Q: What surface of the target does this binder cover?

A: The modelled site is a patch of helices, loops and strands on GNAT10, the chloroplastic GCN5-related N-acetyltransferase 10 of Arabidopsis thaliana. Every structure and outcome here is a prediction, not a laboratory measurement.

Q: The binder is an antibody Fv, with heavy (HC) and light (LC) chains each numbered sequentially.

Target: CASTESLTSLTQNNAAEIELKYLVSQHGWDVRRLNRDDEDEIRRVSLVQAEAFHIPLALFDDFFFMFFQAEVLSALLYKLKNSPPDRYACLVAEQTSETETLSSSSVVGVVDVTAQTESSVLRYFPGVEEYLYVSGLAVSKSQRRKKMASTLLKACDVLCYLWGFKLLALRAYEDDAAARNLYSNAGYSVVETDPLWTSTWIGRKRRVLMSKRFS

Starting binder: VH: EVQLVESGGGLVQPGGSLRLSCAASGFTFDDYYIHWVRQAPGKGLEWVAYIDSSGSYTYYADSVKGRFTISADTSKNTAYLQMNSLRAEDTAVYYCAREWELPDAFDIWGQGTLVTVSS VL: DIQMTQSPSSLSASVGDRVTITCRASQSISSYLAWYQQKPGKAPKLLIYAASSLQSGVPSRFSGSRSGTDFTLTISSLQPEDFATYYCQQYYDTPYTFGQGTKVEIK

Each step edits the parent, the best design so far. The start has no reliable pose, so its contacts are unknown. Would HC P103F + LC Y49E + LC Y92L likely compromise its hold?

A: Unlikely; the predicted hold stays just as poor. The binder remains unplaced, and the parent is kept.

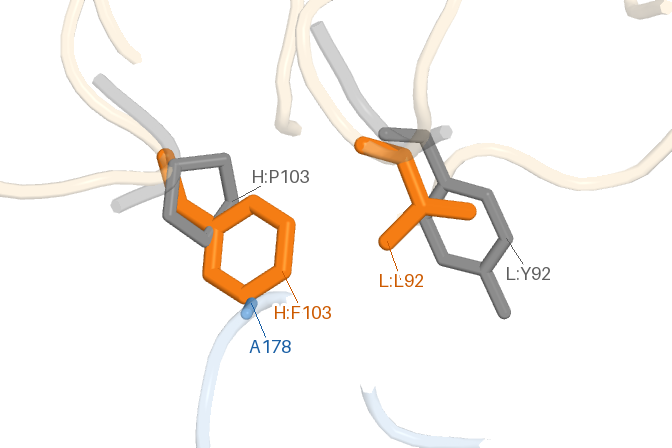
HC P103F + LC Y92L near target A178, with the old binder overlaid on the new pose, old side chains gray, new ones orange and target residues blue. In every panel, a dashed line is a polar contact in that particular model; some don't hold up in repeat predictions, and the text doesn't count them.

Q: For HC D52S + LC Y91S + LC D93S, which way does binding move?

A: Neither way in the prediction, and the pose is still uncertain. This variant nevertheless becomes the parent, so all three serines carry forward.

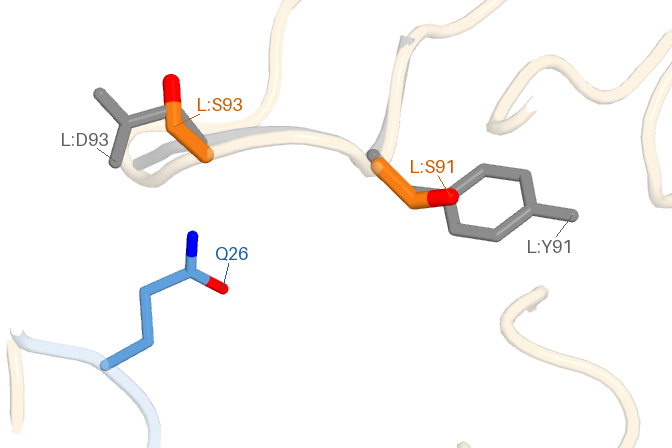
LC D93S + LC Y91S near target Q26, with the old binder overlaid on the new pose.

Q: Does HC D30S + LC S91Y + LC S93D tighten or loosen the modelled complex?

A: Neither. Restoring those LC residues while removing an HC acid yields no dependable pose, and the parent stays.

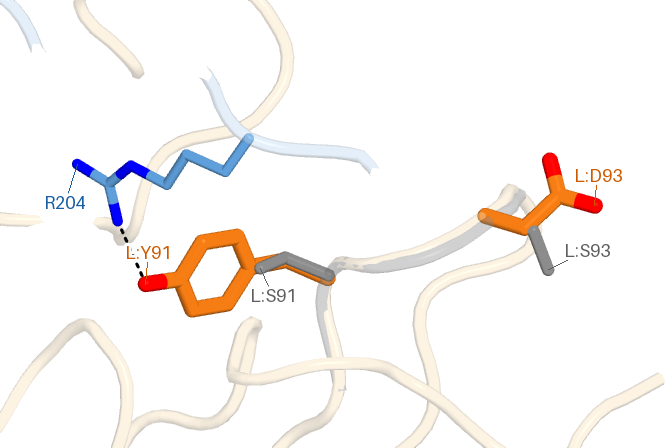
LC S91Y + LC S93D near target R204, with the old binder overlaid on the new pose.

Q: Is HC Y57L + HC L102I, in CDR-H2 and CDR-H3, likely to hurt the interaction?

A: No, it is predicted to stay equally poor, with no trustworthy contacts to interpret. Both edits are dropped.

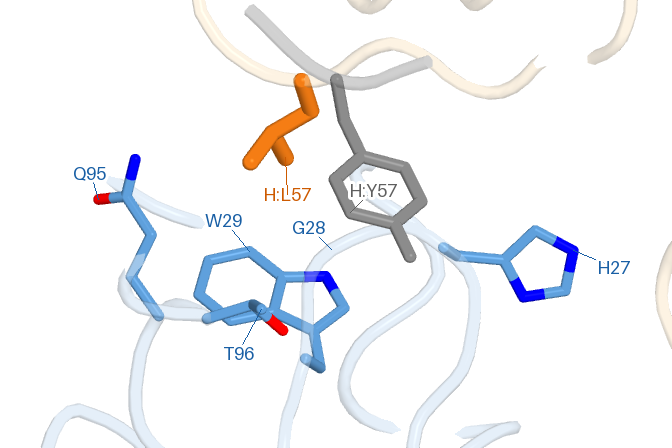
HC Y57L with target H27, G28, W29, Q95 and T96.

Q: Does HC D30S + HC S52Y weaken or strengthen the grip?

A: Neither; the expected grip is essentially unchanged. The binder still has no clear placement, and the parent stands.

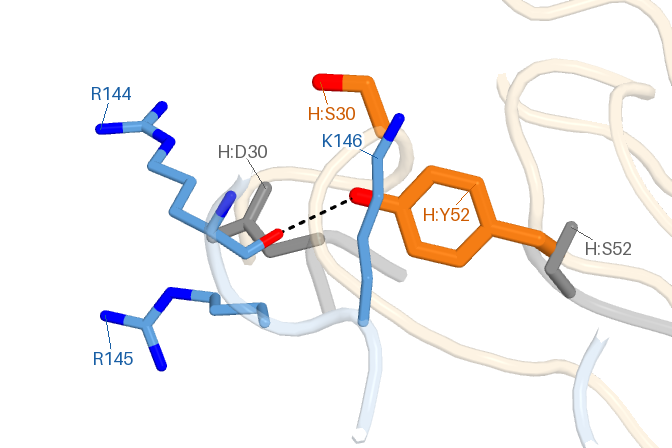
HC S52Y + HC D30S with target R144, R145 and K146.

Q: Would HC D30S + LC S30Y, in each chain's first CDR, compromise the hold?

A: Unlikely; the modelled hold is as poor as before and the pose as doubtful. Neither edit is kept.

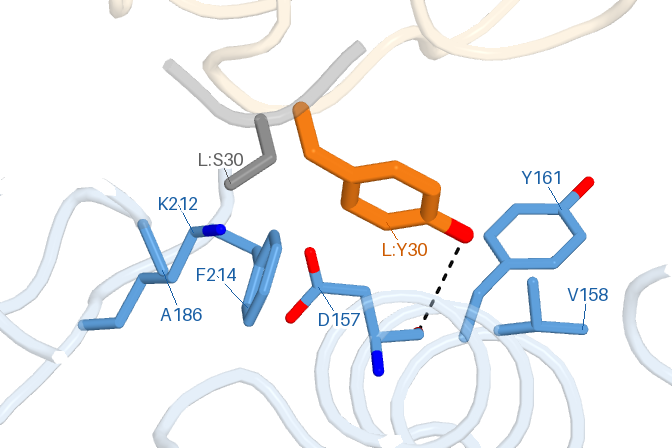
LC S30Y with target D157, V158, Y161, A186, K212 and F214.

Q: Which way does binding go with HC D30S + HC S53D, in CDR-H1 and CDR-H2?

A: Upward: predicted binding improves greatly, and this becomes the parent. A pose emerges in which HC D53 rests against target K146 and hydrogen-bonds to its backbone, while HC S30 makes no lasting contact. An acid plausibly suits this basic target loop. HC D30S brings no gain in the earlier combinations, which points toward HC D53, though neither edit is tested alone.

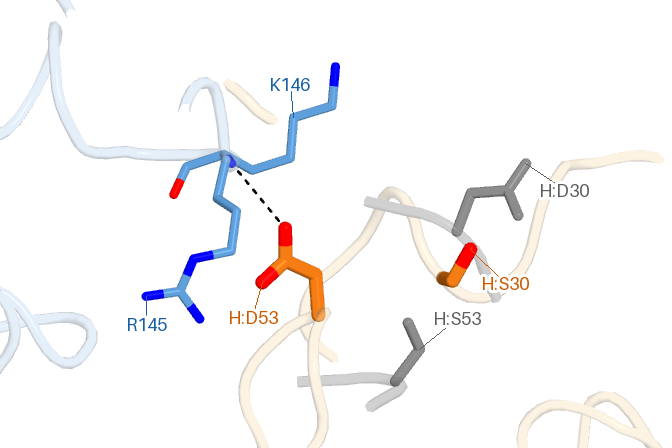
HC S53D + HC D30S with target R145 and K146.

Q: HC D53S + LC S91H changes that aspartate and a CDR-L3 serine whose backbone hydrogen-bonds to target K154. Does the modelled complex tighten or loosen?

A: It loosens greatly and loses its defined pose, so the parent stays. Losing the contact with target K146 may be responsible, but the bulkier histidine's effect cannot be separated out.

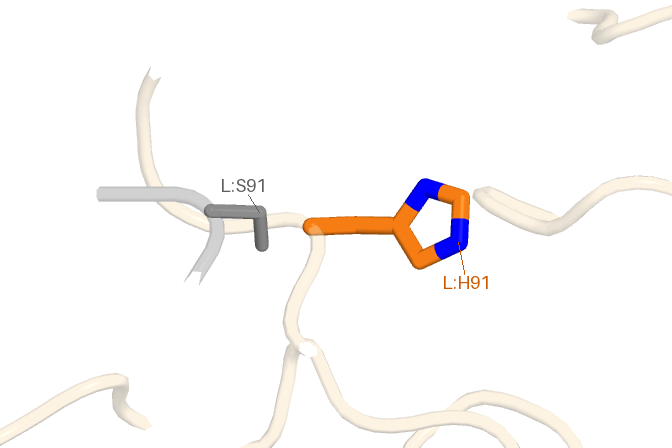
LC S91H, with no target residue near enough to draw.

Q: In CDR-H3, HC E101 lies against target K146, forms a salt bridge with it, and hydrogen-bonds through its own backbone to target K147. Is HC D53S + HC E101D likely to hurt?

A: Yes, the predicted interaction is far worse, and the parent is retained. No reliable pose remains, perhaps because two partners of target K146 change together.

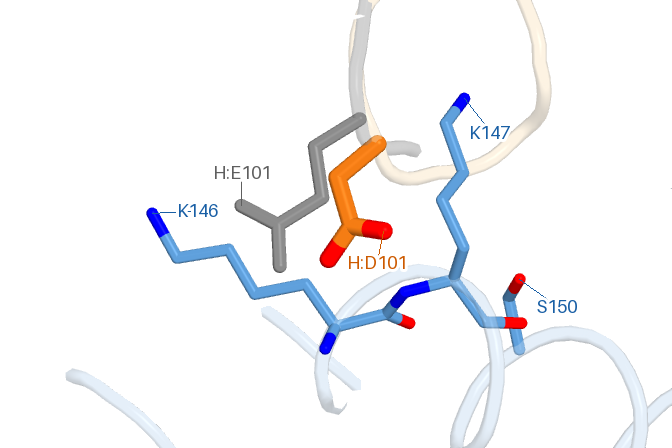
HC E101D with target K146, K147 and S150.

Q: The backbone of HC W100 also hydrogen-bonds to target K147. Does HC D53S + HC W100Y weaken or strengthen the grip?

A: It weakens the computed grip sharply and is discarded. With the pose uncertain, contacts cannot show whether the smaller ring matters.

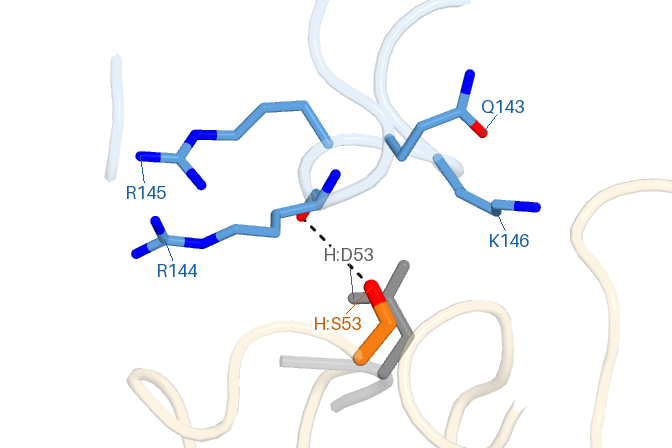
HC D53S with target Q143, R144, R145 and K146.

Q: LC S30 sits against target D157 and hydrogen-bonds to it and to target K212. Would HC D53S + LC S30D compromise the hold?

A: Yes, severely in the prediction, so the parent remains. The binder again has no settled position. An aspartate might repel target D157, although these four losses all share HC D53S, suggesting that this parent depends on HC D53.

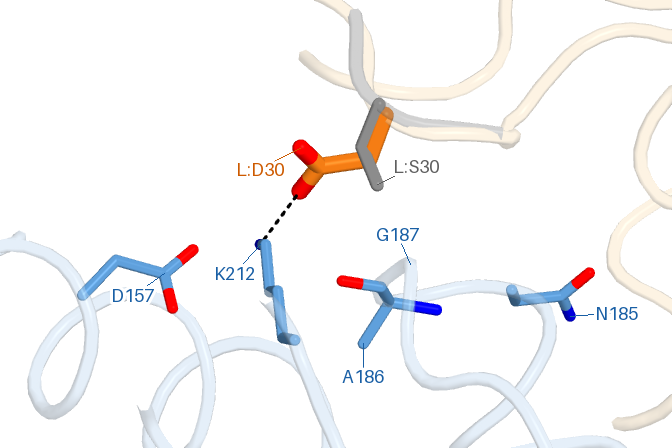
LC S30D with target D157, N185, A186, G187 and K212, the old binder overlaid on the new pose.

Q: Next is HC S52D + HC D53S + HC E101D + HC D104E + LC Y92W. HC S52 has no stable contact, HC D53 and HC E101 engage target K146, and HC D104 forms salt bridges with target K147 and K154. LC Y92 lies against target K154 and V158, its backbone bonding to that lysine. Which way does binding move?

A: Upward: predicted binding is far better, and all five edits enter the parent.

HC D101 leaves target K146 to nestle against target K147, with hydrogen bonds involving both backbones, and also bonds to target S150. The longer HC E104 keeps both salt bridges and reaches target S150 too. LC W92 keeps the tyrosine's contacts, adding packing on target D157 and a backbone hydrogen bond to target Q26. Neither HC D52 nor HC S53 touches the target steadily.

Elsewhere, HC Y50 gains a hydrogen bond to target H27, and the LC S30 backbone gains one to target Y161. HC D31 loses contact with target K146, as does HC Y33 with target H27.

The resized acids and broader ring may fit the helix around target K154 better, making HC D53 dispensable, but no single edit can take the credit.

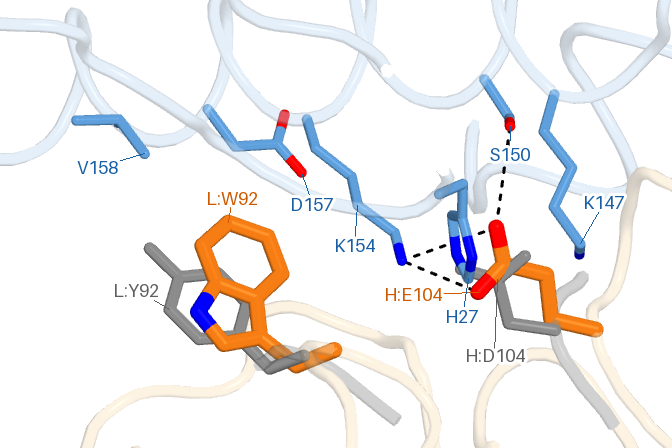
LC Y92W + HC D104E with target H27, K147, S150, K154, D157 and V158.

Q: HC L102 packs among target S150, L182, N185 and A186, its backbone bonding to the asparagine. LC A34 has no persistent contact. Does HC L102M + LC A34N tighten or loosen the complex?

A: Neither; the modelled complex is about the same, and the parent stays. HC M102 covers the same residues without the backbone bond, and LC N34 finds no steady partner. Hydrogen bonds from HC D101 to target S150 and from LC S31 to target K212 also disappear. The preserved packing may matter more than those bonds.

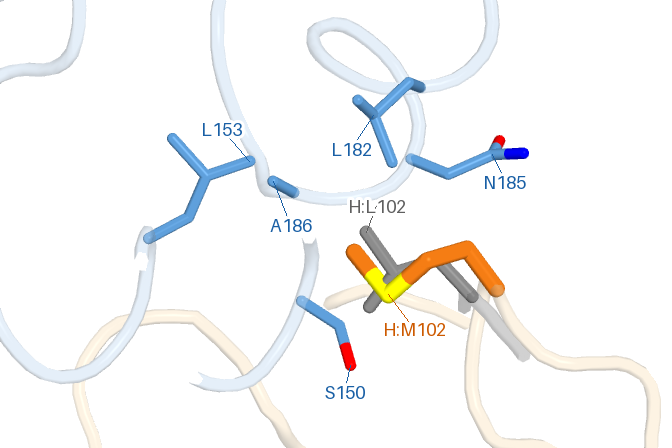
HC L102M with target S150, L153, L182, N185 and A186.

Q: HC S54 and HC G55 lack stable contacts, while LC S31 hydrogen-bonds to target K212 and the backbone of target A186. Is HC S54D + HC G55S + LC S31T likely to hurt?

A: No, the predicted interaction stays about level, and the parent is kept. LC T31 retains those bonds and adds packing against target G187 and K212. HC D54 forms a salt bridge with target K146, HC S55 hydrogen-bonds to target R144, and HC D52 now pairs with both basic residues. The HC S30 backbone also bonds to target K146. The contacts do not explain why nothing improves.

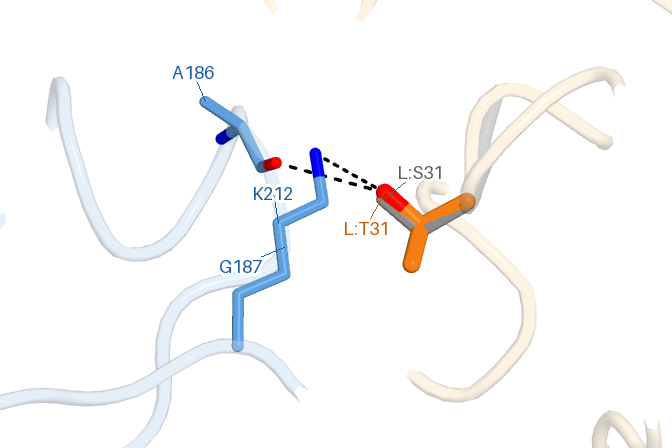
LC S31T with target A186, G187 and K212.

Q: Which design is best overall?

A: The one from the five-edit step, with a confident interface and far better predicted binding than the start. Its net edits are HC D30S + HC E101D + HC D104E + LC Y91S + LC Y92W + LC D93S.

Final binder: VH: EVQLVESGGGLVQPGGSLRLSCAASGFTFSDYYIHWVRQAPGKGLEWVAYIDSSGSYTYYADSVKGRFTISADTSKNTAYLQMNSLRAEDTAVYYCAREWDLPEAFDIWGQGTLVTVSS VL: DIQMTQSPSSLSASVGDRVTITCRASQSISSYLAWYQQKPGKAPKLLIYAASSLQSGVPSRFSGSRSGTDFTLTISSLQPEDFATYYCQQSWSTPYTFGQGTKVEIK

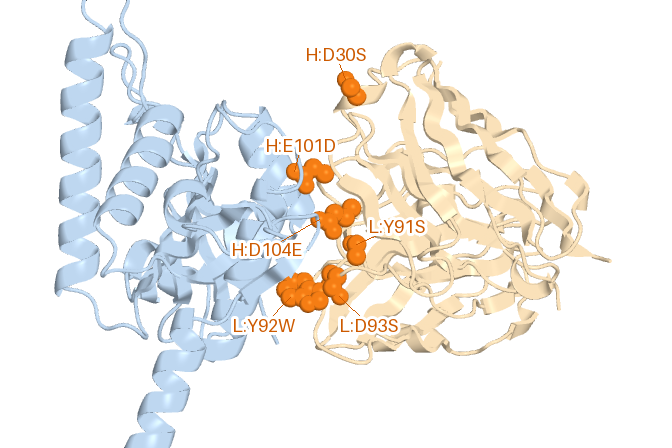
The whole final complex, with the target pale blue, the binder pale orange and side chains that differ from the start as orange spheres.

Q: What does this target want from a binder?

A: The predictions favor an acidic CDR-H3, with HC E99, D101 and E104 together engaging target K147, S150 and K154. Beside them, leucine or methionine at HC 102 supplies nonpolar packing around target L182 and A186. Aromatics flank these contacts: HC Y33 on target K146 and K147, HC Y50, HC Y57 and LC Y96 on target H27, and LC Y32 and LC W92 on target K154. Small hydroxyl side chains at LC 30 and 31 suit the area around target D157 and K212.

The predictions argue against removing HC D53 without the accompanying changes of the five-edit step. LC H91, LC D30 and HC Y100 remain suspect, though never tested alone. Extra salt bridges toward target R144 and K146 bring no evident gain, so where a charge sits appears to count for more than simply adding charge.